The target is a cupredoxin domain-containing protein from Hyphomicrobiales, and the sequence used here may represent just one domain of it.

Target sequence: MAVAFCGGALVAASPALAEDGPTLTLTVKDHKFDQAQPKAVANKPFTIIVKNLDQTPMEFESKSLRVEKIIKGGAEASFKIRALAPGKYKFEDEFHDKTAKGELVVE

The site combined strand residues (Glu59, Glu68, Lys69, Ile70 and Glu92) with loop residues (Pro57, Lys63, Lys72, Glu94, Phe95, His96, Asp97 and Lys98). It was a highly charged surface with a few nonpolar side chains. No binding measurements lie behind this account; every structure and outcome was computed.

The binder was an antibody Fv, numbered here sequentially along each chain. Its residues are marked heavy or light, and all others belong to the target.

Starting design: VH: EVQLVESGGGLVQPGGSLRLSCAASGFTISDYGMHWVRQAPGKGLEWVAYIFQDVDLISYADSVKGRFTISADTSKNTAYLQMNSLRAEDTAVYYCARSLSTTSKALAYWGQGTLVTVSS VL: DIQMTQSPSSLSASVGDRVTITCRASQSNSKDAAWYQQKPGKAPKLLIYSDTTLFSGVPSRFSGSRSGTDFTLTISSLQPEDFATYYCQQGKNALWTFGQGTKVEIK

This is the structural model for those sequences.
């Protein structure tokens, strides 16, 4: 298991848990994603966790990732993502789409 | 079976107040977007207000902002529209409606409406 | 707010006619239009959502399409029960607007 420090308890992680896929965490604050071009591994299912740190609701939406959900202020949501071909997959907060958008880079 | 029943309409003087109720059955009201839509006599549909209680989302048409308040009470499974500072142009049939799904923009289920008349 | 300009305001048609009603959105990023039918003294009924999807129980003679900011409702062969008023609607960013309505009358 390659260990990357993303801060906190994951550093103490034991060998990978059975059935747990890779997890990508996106955070929204001040109507902006913390990552404009996050990365994922092609041809492998994974999980996206979206954390809304703002006080107002957001709507995480991506047609190409087949996800759409309203996430209230201070809450988070988890999305299981199918194996993806290499490419770029757009996503946004529909309520703040001028500032809160990004593009998942799958390689 | 989804059902929506509006009540509380009536005759009120300009500057007055009225509270409309929308009793819901067949679903939990906090799990969906709820709307108020009005129709003045002989006129088209005008969206008024929206609440999705589970995600703390509320919005209003500019024509009613500051005068109307939408709310919901999950224990009674009922949405409300508190209408203050009423004007003649607020005269309409008021419909309660529920969104098709948690994220859909479409209003799939409608009540039969309750009439509000604002007249001196 | 996105405004929906609906045309025509009224039309006269015969049973069997093809009827087309158009809504134009004021902003280029508009999508996910819905269409409603309303008869006098009754609540509106949803016909089409997400631009093109028929709501449950709606006859296949009804169809919707989108080209840019132009949204179209078509009734391929008008039936006696189709004489009614039709409205388009959008709801981007949790702000809803309806078109002005189109009254379809018997000729």
């Amino acid at each position: 298991m390659a260990v990357a420090f993303c801060g906190g308890a994951l550093v103490a992680a034991s060998p990978a848990l059975a059935e747990d896929g890779p997890t990508l965490t996106l955070t929204v604050k001040d109507h902006k994603f913390d990552q404009a071009q996050p990365k994922a591994v092609a041809n492998k299912p994974f999980t996206i966790i979206v954390k809304n740190l703002d006080q107002t609701p957001m709507e995480f939406e991506s047609k190409s990732l087949r996800v759409e959900k309203i996430i209230k202020g201070g809450a988070e949501a988890s999305f299981k993502i199918r194996a993806l071909a290499p490419g770029k997959y757009k996503f946004e907060d529909e309520f703040h789409d001028k500032t809160a958008k990004g593009e998942l880079v799958v390689e | 079976e989804v059902q929506l029943v509006e009540s509380g309409g009536g005759l009120v003087q300009p500057g007055g107040s009225l509270r409309l109720s929308c009793a819901a059955s067949g679903f939990t009201i906090s799990d969906y977007g709820m709307h108020w839509v009005r129709q003045a006599p002989g006129k088209g549909l005008e969206w008024v207000a929206y609440i999705f209680q589970d995600v703390d989302l509320i919005s209003y048409a500019d024509s009613v902002k500051g005068r109307f308040t939408i709310s919901a009470d999950t224990s009674k499974n009922t949405a409300y529209l508190q209408m203050n500072s009423l004007r003649a142009e607020d005269t309409a049939v008021y419909y309660c409606a529920r969104s098709l799904s948690t994220t859909s923009k479409a209003l799939a289920y409608w009540g039969q409406g309750t009439l509000v008349t604002v007249s001196s | 707010d996105i405004q929906m300009t609906q045309s025509p305001s009224s039309l006269s048609a015969s049973v069997g006619d093809r009827v087309t009603i158009t809504c134009r959105a004021s902003q280029s990023n508009s999508k996910d239009a819905a269409w409603y039918q309303q008869k006098p003294g009754k609540a509106p009924k949803l016909l089409i959502y997400s631009d093109t999807t028929l709501f449950s129980g709606v006859p296949s003679r009804f169809s919707g399409s989108r080209s840019g900011t132009d949204f179209t409702l078509t009734i391929s062969s008008l039936q006696p029960e189709d004489f009614a008023t039709y409205y388009c609607q959008q709801g981007k960013n949790a702000l809803w607007t309806f078109g002005q309505g189109t009254k379809v009358e018997i000729k």

In the starting model, heavy CDR-H2 lay against Pro57, Ile70 and Phe95 and formed a salt bridge with Lys72. In CDR-H3, heavy Thr103 touched Glu68, while heavy Lys105 paired with Glu59 and Glu94. Light Lys31 paired with Glu61, and light Lys92 with Glu94 and Asp97. A script chose the mutations, building each variant on the best design so far and comparing it with that design.

The first variant combined heavy V55F and heavy T103Q. Heavy Val55 had rested against Ile70 and Lys72, and heavy Thr103 against Glu68. The pair was predicted to weaken binding and was dropped. The phenylalanine kept the valine's partners, while the glutamine only grazed Glu59, Glu68, Lys69 and Ile70. Light Asp32 gained a salt bridge to Lys63, but light Lys92 lost its bridge to Glu94, so the larger side chains may have shifted the whole fit.

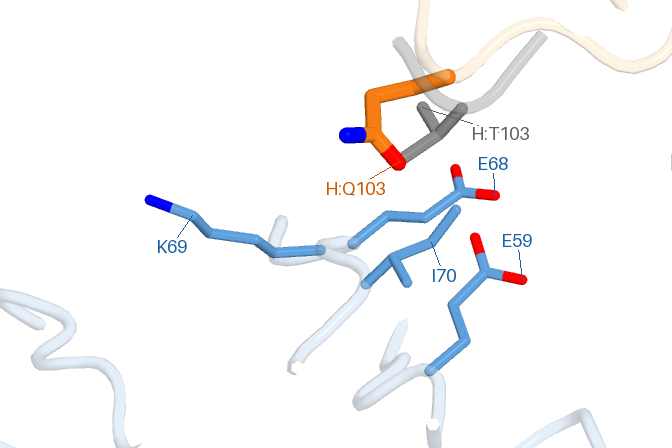
Heavy T103Q is shown with Glu59, Glu68, Lys69 and Ile70, with the old side chain gray, the new one orange and the target's residues blue. The close-ups each come from a single predicted structure, whose polar contacts are dashed; the text counts only contacts that most of the models share.

Heavy V55F was next paired with heavy L57W, replacing the valine on Ile70 and Lys72 and the leucine on Pro57 and Phe95. The calculation strongly disfavored this variant. It yielded no reliable binding arrangement, so no new contacts could be read. Two large rings so close together may have overcrowded CDR-H2.

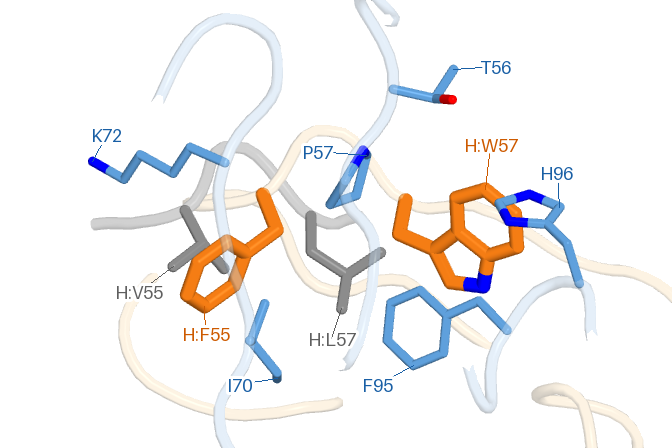
Heavy L57W and V55F are shown with target residues including Pro57, Ile70, Lys72 and Phe95.

Heavy L57I and light K92D altered the leucine on Pro57 and Phe95 and the lysine bridging Glu94 and Asp97. Together they were expected to hurt badly, and the antibody could not be placed with confidence. An aspartate facing two carboxylates should be repelled, which makes the charge reversal the likelier cause, although isoleucine's different branching could also have mattered.

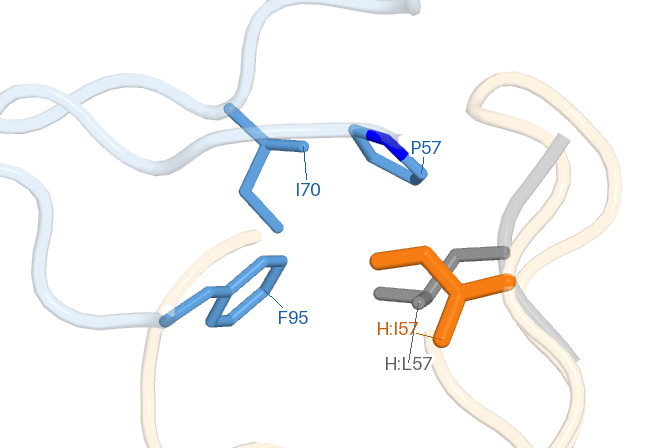
Heavy L57I is shown with Pro57, Ile70 and Phe95.

Light K31R changed the CDR-L1 lysine that paired with Glu61. Predicted binding stayed about the same, and the starting design remained in place. The arginine lost that salt bridge and sat near the like-charged Lys63. The apparent lack of a penalty suggests that the original bridge contributed little, as is common for ion pairs exposed to water.

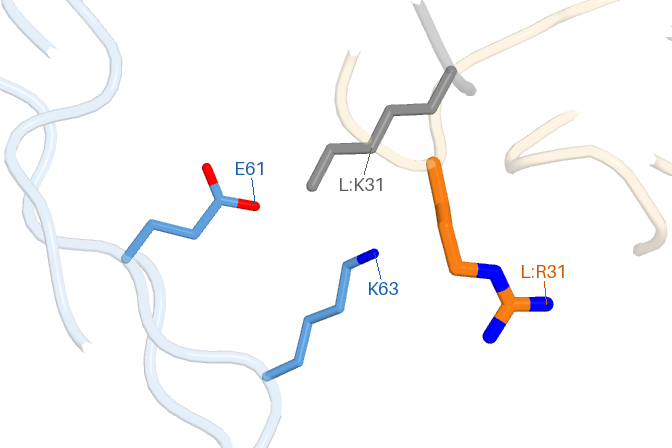
Light K31R is shown with Glu61 and Lys63.

In the variant with heavy F52I and light K92R, the old phenylalanine had packed against Ile70 and the old lysine had bridged Glu94 and Asp97. This pair was predicted to strengthen binding and became the best design so far. Heavy Ile52 made only glancing contact with Ile70, but light Arg92 formed salt bridges with Glu92, Glu94 and Asp97 and lay against Glu94. Heavy Thr103 also reached Ile70, light Asp32 paired with Lys63, and light Asn93 hydrogen-bonded to the Glu94 backbone. Arginine's broad guanidinium group suits clustered carboxylates, though the smaller heavy residue may equally have let the surfaces settle together.

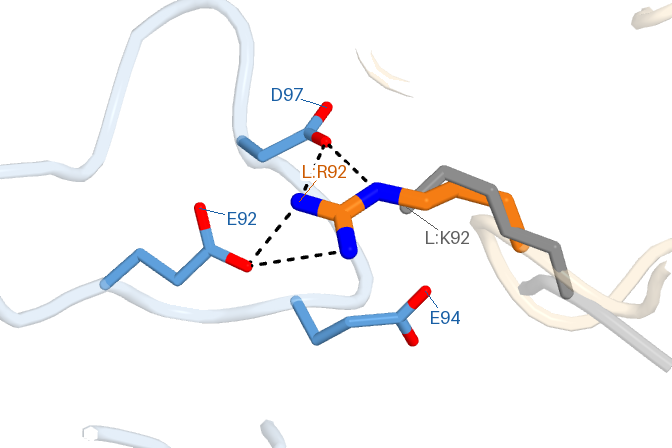
Light K92R is shown with Glu92, Glu94 and Asp97.

Heavy L57F and heavy T103I followed. The leucine still sat on Pro57 and Phe95, and the threonine now touched Glu59, Glu68, Lys69 and Ile70. The calculation disfavored the combination. The phenylalanine reached no new partner, and the isoleucine retained only Glu68 and Ile70. Threonine's small size and hydroxyl may suit this largely charged strand surface better, but either mutation could have been responsible.

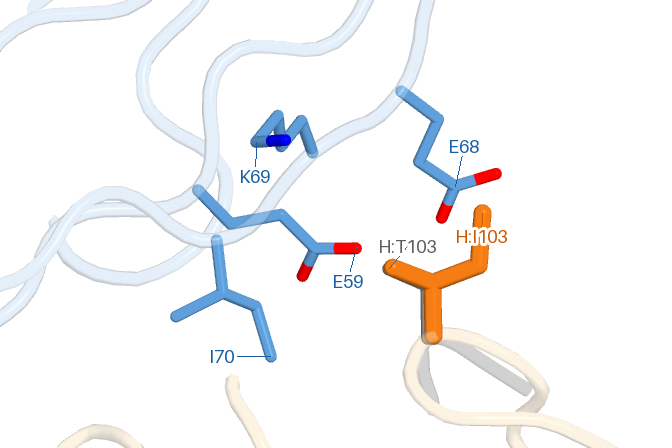
Heavy T103I is shown with Glu59, Glu68, Lys69 and Ile70.

Heavy I52T replaced a residue just brushing Ile70, and heavy L57Y replaced the leucine on Pro57 and Phe95. These mutations were expected to hurt. The tyrosine added Ile70 to its partners, while heavy Thr52 had no lasting contact. New salt bridges joined heavy Asp54 to Lys69 and heavy Lys105 to Glu68, but heavy Thr103 came away from Glu68, Lys69 and Ile70. The added ion pairs apparently did not compensate for the lost packing.

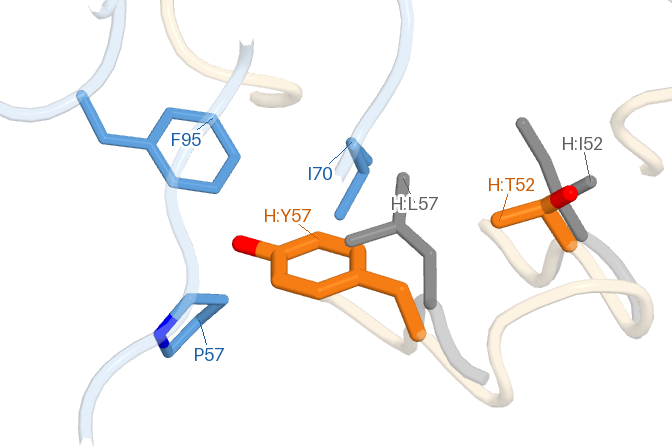
Heavy L57Y and I52T are shown with Pro57, Ile70 and Phe95, with the old binder laid onto the new pose.

Another variant joined heavy L57F, at the Pro57 and Phe95 contact, to light N29F, which replaced an asparagine hydrogen-bonded to Asp97. Binding was predicted to weaken sharply. Heavy Phe57 kept the leucine's partners, but light Phe29 found no steady partner. Light Arg92 also lost its hold on Glu94, and light Asp32 its bridge to Lys63. A phenyl ring cannot replace the amide's hydrogen bond, and that loss may have unsettled the surrounding polar network.

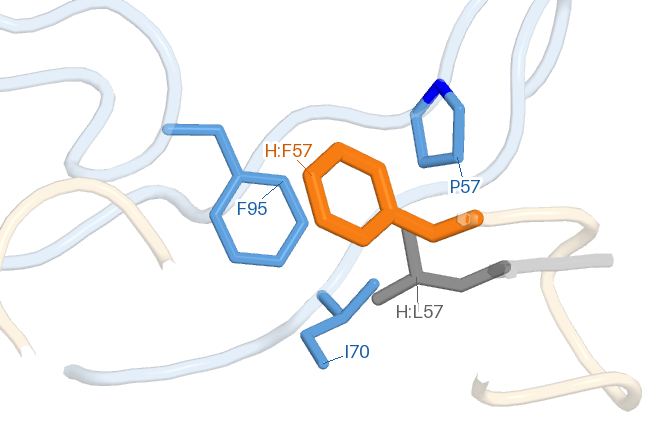
Heavy L57F is shown with Pro57, Ile70 and Phe95.

Heavy D54E and light D51N changed an aspartate that grazed Lys72 and a CDR-L2 aspartate with no regular target contact. The calculation favored the pair, and both were carried forward. Heavy Glu54 still only grazed Lys72, and light Asn51 made no steady contact, so the contacts do not explain the gain. Removing a negative charge may have eased the approach to an acid-rich site.

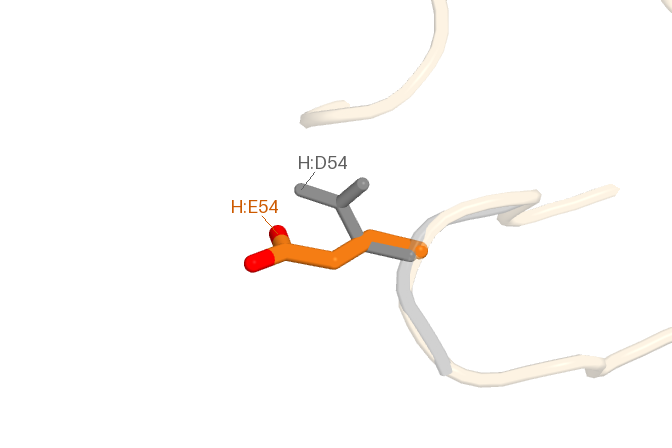
Heavy D54E is shown with no target residue close enough to be drawn.

Heavy E54W was then combined with light N93H. The glutamate had been at the edge of Lys72, while the asparagine had made two hydrogen bonds with Glu94 and one with Asp97. This variant was expected to hurt considerably. The tryptophan merely skimmed Ile70 and Lys72. The histidine kept its own backbone's bond to Glu94 and both bonded to and pressed against Asp97, but the side-chain bond to the Glu94 backbone disappeared, as did light Ala94's packing on Phe95. The ring may have fitted this loop poorly, and the tryptophan left a large nonpolar surface with little to cover.

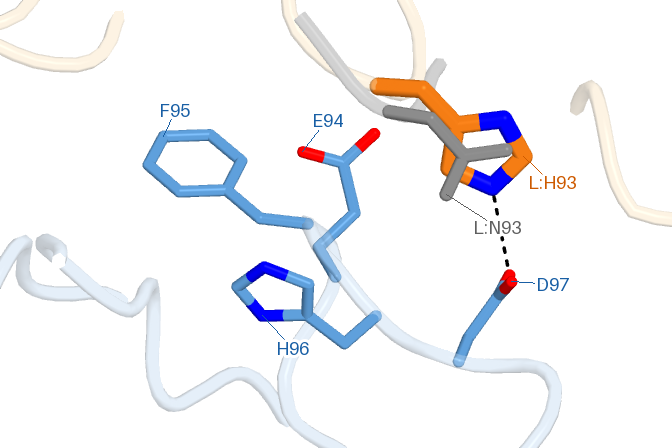
Light N93H is shown with Glu94, Phe95, His96 and Asp97.

Heavy L57F, again at Pro57 and Phe95, came with light G91A, at a glycine in marginal contact with Glu94. Weaker binding was predicted. Both new residues kept the old partners, while heavy Thr103 gained Glu59 and light Asn93 gained a bond between its backbone and that of Glu94. These contacts do not account for the loss, although heavy Phe57 had now appeared in three disfavored variants.

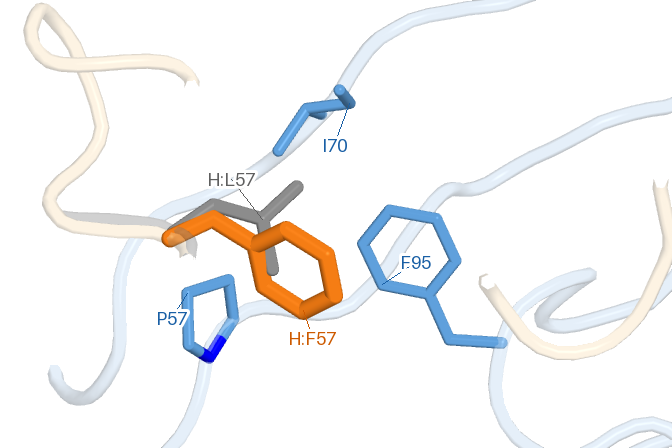
Heavy L57F is shown with Pro57, Ile70 and Phe95.

Heavy E54V and heavy T103W replaced the glutamate near Lys72 and the threonine, which now packed on Glu68 and Ile70. The calculation came out heavily against them. The valine barely reached Lys72, whereas the tryptophan kept both partners and added a hydrogen bond to the Glu68 backbone. The contacts offer no clear explanation; bulk against the strand or the loss of an acid near Lys72 may have been costly.

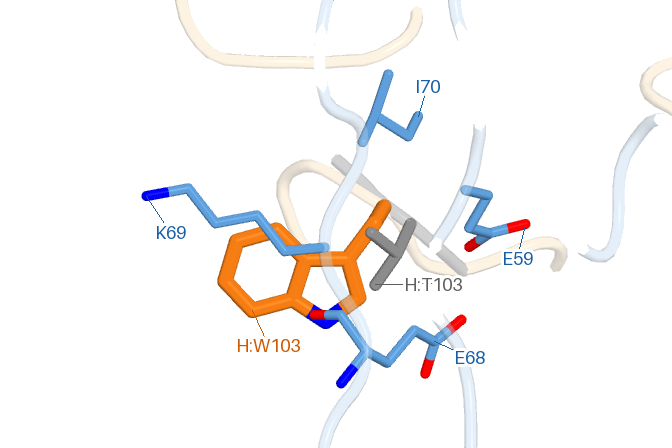
Heavy T103W is shown with Glu59, Glu68, Lys69 and Ile70.

Heavy T103M changed the same threonine on Glu68 and Ile70, and light N29S changed the asparagine bonded to Asp97. A large loss of binding was predicted. The methionine spread across Glu59, Glu68, Lys69 and Ile70, but the shorter serine scarcely reached Asp97. Both replacements of light Asn29 had thus lost the hydrogen bond and accompanied steep declines, which suggests that it matters, though neither was tested alone.

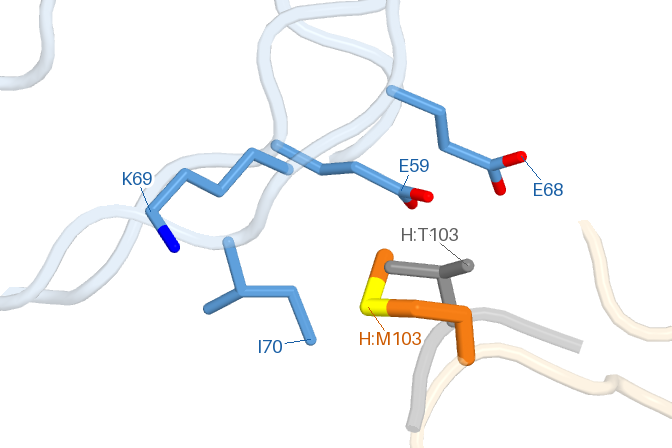
Heavy T103M is shown with Glu59, Glu68, Lys69 and Ile70.

Light W96Y altered a CDR-L3 tryptophan that had no persistent contact with the target. The mutation was expected to help, and it joined the best design so far. The tyrosine had no such contact either, so the benefit was presumably indirect. This part of CDR-L3 usually lies against the heavy chain, where a smaller ring might let the binding loops sit more favorably.

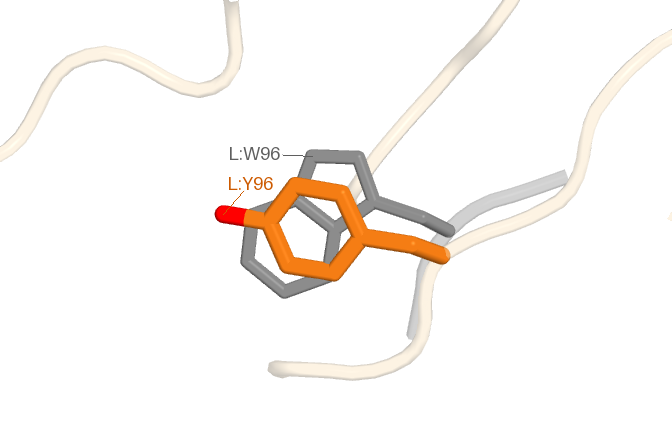
Light W96Y is shown with no target residue close enough to be drawn.

Heavy D56S and heavy L57N replaced the aspartate paired with Lys72 and the leucine on Pro57 and Phe95. The variant was strongly disfavored by the calculation, which found no dependable pose. Serine cannot form the salt bridge, and asparagine is a poor partner for nonpolar rings, so CDR-H2 probably lost two neighboring anchors at once.

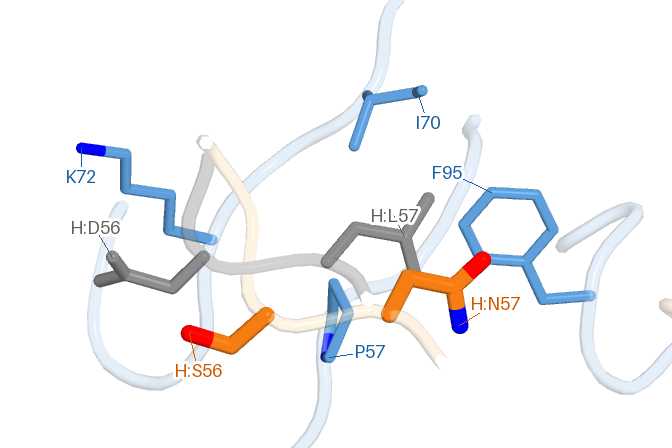
Heavy L57N and D56S are shown with Pro57, Ile70, Lys72 and Phe95.

Light R92K and light A94S changed the arginine bridging Glu92, Glu94 and Asp97 and the alanine resting on Phe95. They were predicted to weaken binding. The lysine retained all of the arginine's contacts, while the serine only brushed Phe95. The visible loss was therefore nonpolar packing, although lysine may also hold the same acids less firmly.

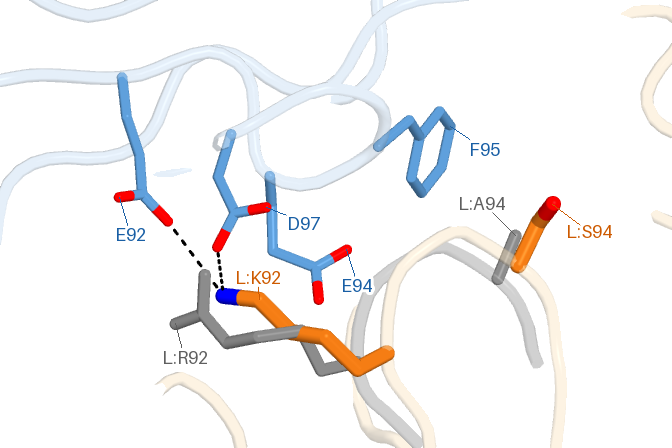
Light R92K and A94S are shown with Glu92, Glu94, Phe95 and Asp97.

Heavy V55I added one methylene group to the valine packed against Ile70. On its own, this mutation was expected to hurt. The isoleucine touched the same residue and nothing more. Together with the earlier phenylalanine variants, this suggests little room for growth here, though the contacts reveal no specific cause.

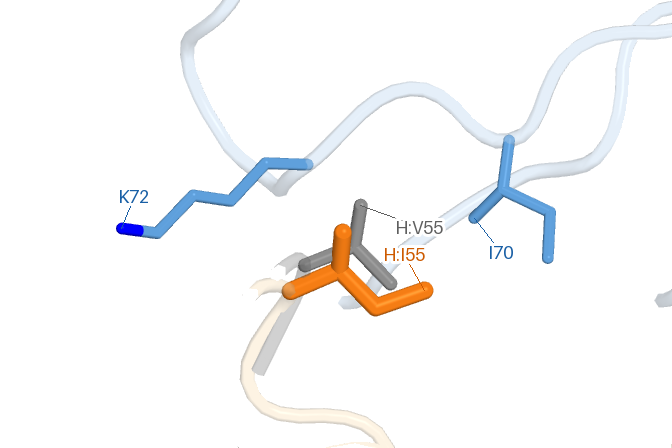
Heavy V55I is shown with Ile70 and Lys72.

Light D32N and light G91Q replaced the aspartate paired with Lys63 and the glycine just touching Glu94. The calculation disfavored this pair. The asparagine lost steady contact with the target, and the glutamine still barely met Glu94. Heavy Lys105 gained a bridge to Glu68, but heavy Thr103 left Glu68 and Ile70. The missing charge, added bulk at the base of CDR-L3, or both may have displaced the antibody.

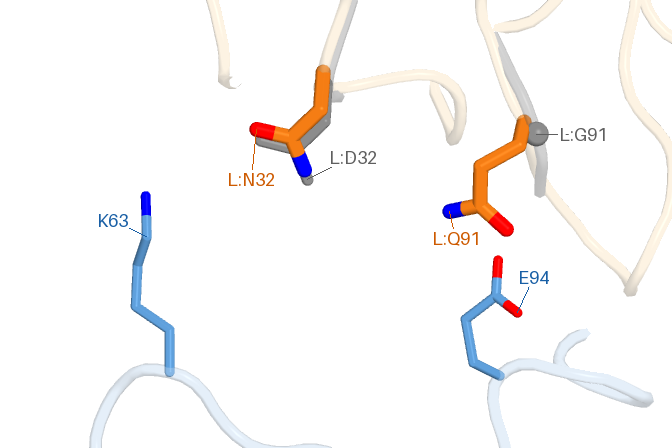
Light G91Q and D32N are shown with Lys63 and Glu94.

The overall best design carried heavy F52I and D54E with light D51N, K92R and W96Y. It was predicted to bind far better than the start, and its interface was modelled with confidence.

Final design: VH: EVQLVESGGGLVQPGGSLRLSCAASGFTISDYGMHWVRQAPGKGLEWVAYIIQEVDLISYADSVKGRFTISADTSKNTAYLQMNSLRAEDTAVYYCARSLSTTSKALAYWGQGTLVTVSS VL: DIQMTQSPSSLSASVGDRVTITCRASQSNSKDAAWYQQKPGKAPKLLIYSNTTLFSGVPSRFSGSRSGTDFTLTISSLQPEDFATYYCQQGRNALYTFGQGTKVEIK

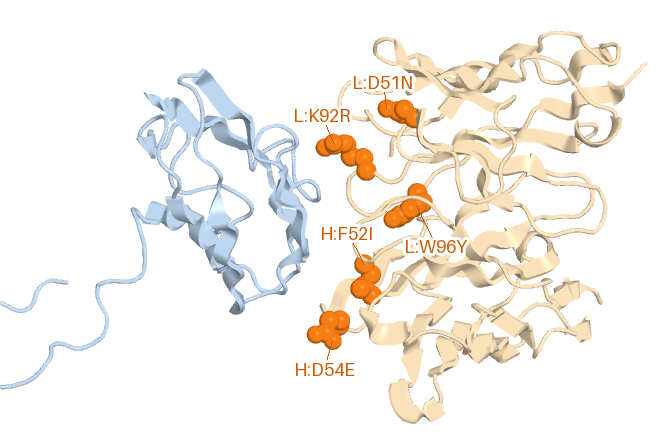
The whole final complex is shown with the target pale blue, the binder pale orange and the side chains that differ from the start as orange spheres.

For this target, the predictions favor positive charge and short amides facing the acidic residues. Light Arg92 engaged Glu92, Glu94 and Asp97, and heavy Lys105, which was never varied, engaged Glu59 and Glu94. Light Asn29 and Asn93 supplied hydrogen bonds to Asp97 and, for the latter, Glu94. The target's lysines were matched by acids, with heavy Asp56 at Lys72 and light Asp32 at Lys63.

For packing, the predictions favor modest side chains: heavy Val55 on Ile70, heavy Leu57 on Pro57 and Phe95, heavy Thr103 on Glu68 and Ile70, and light Ala94 on Phe95. Outside the main contacts, they favor tyrosine over tryptophan at light 96. They argue against enlarging heavy 55, 57 or 103 or light Gly91, placing an acid at light 92, and removing the asparagines or the acids that pair with lysines. Most of these mutations were tested in pairs, so the warnings about individual positions remain inferences.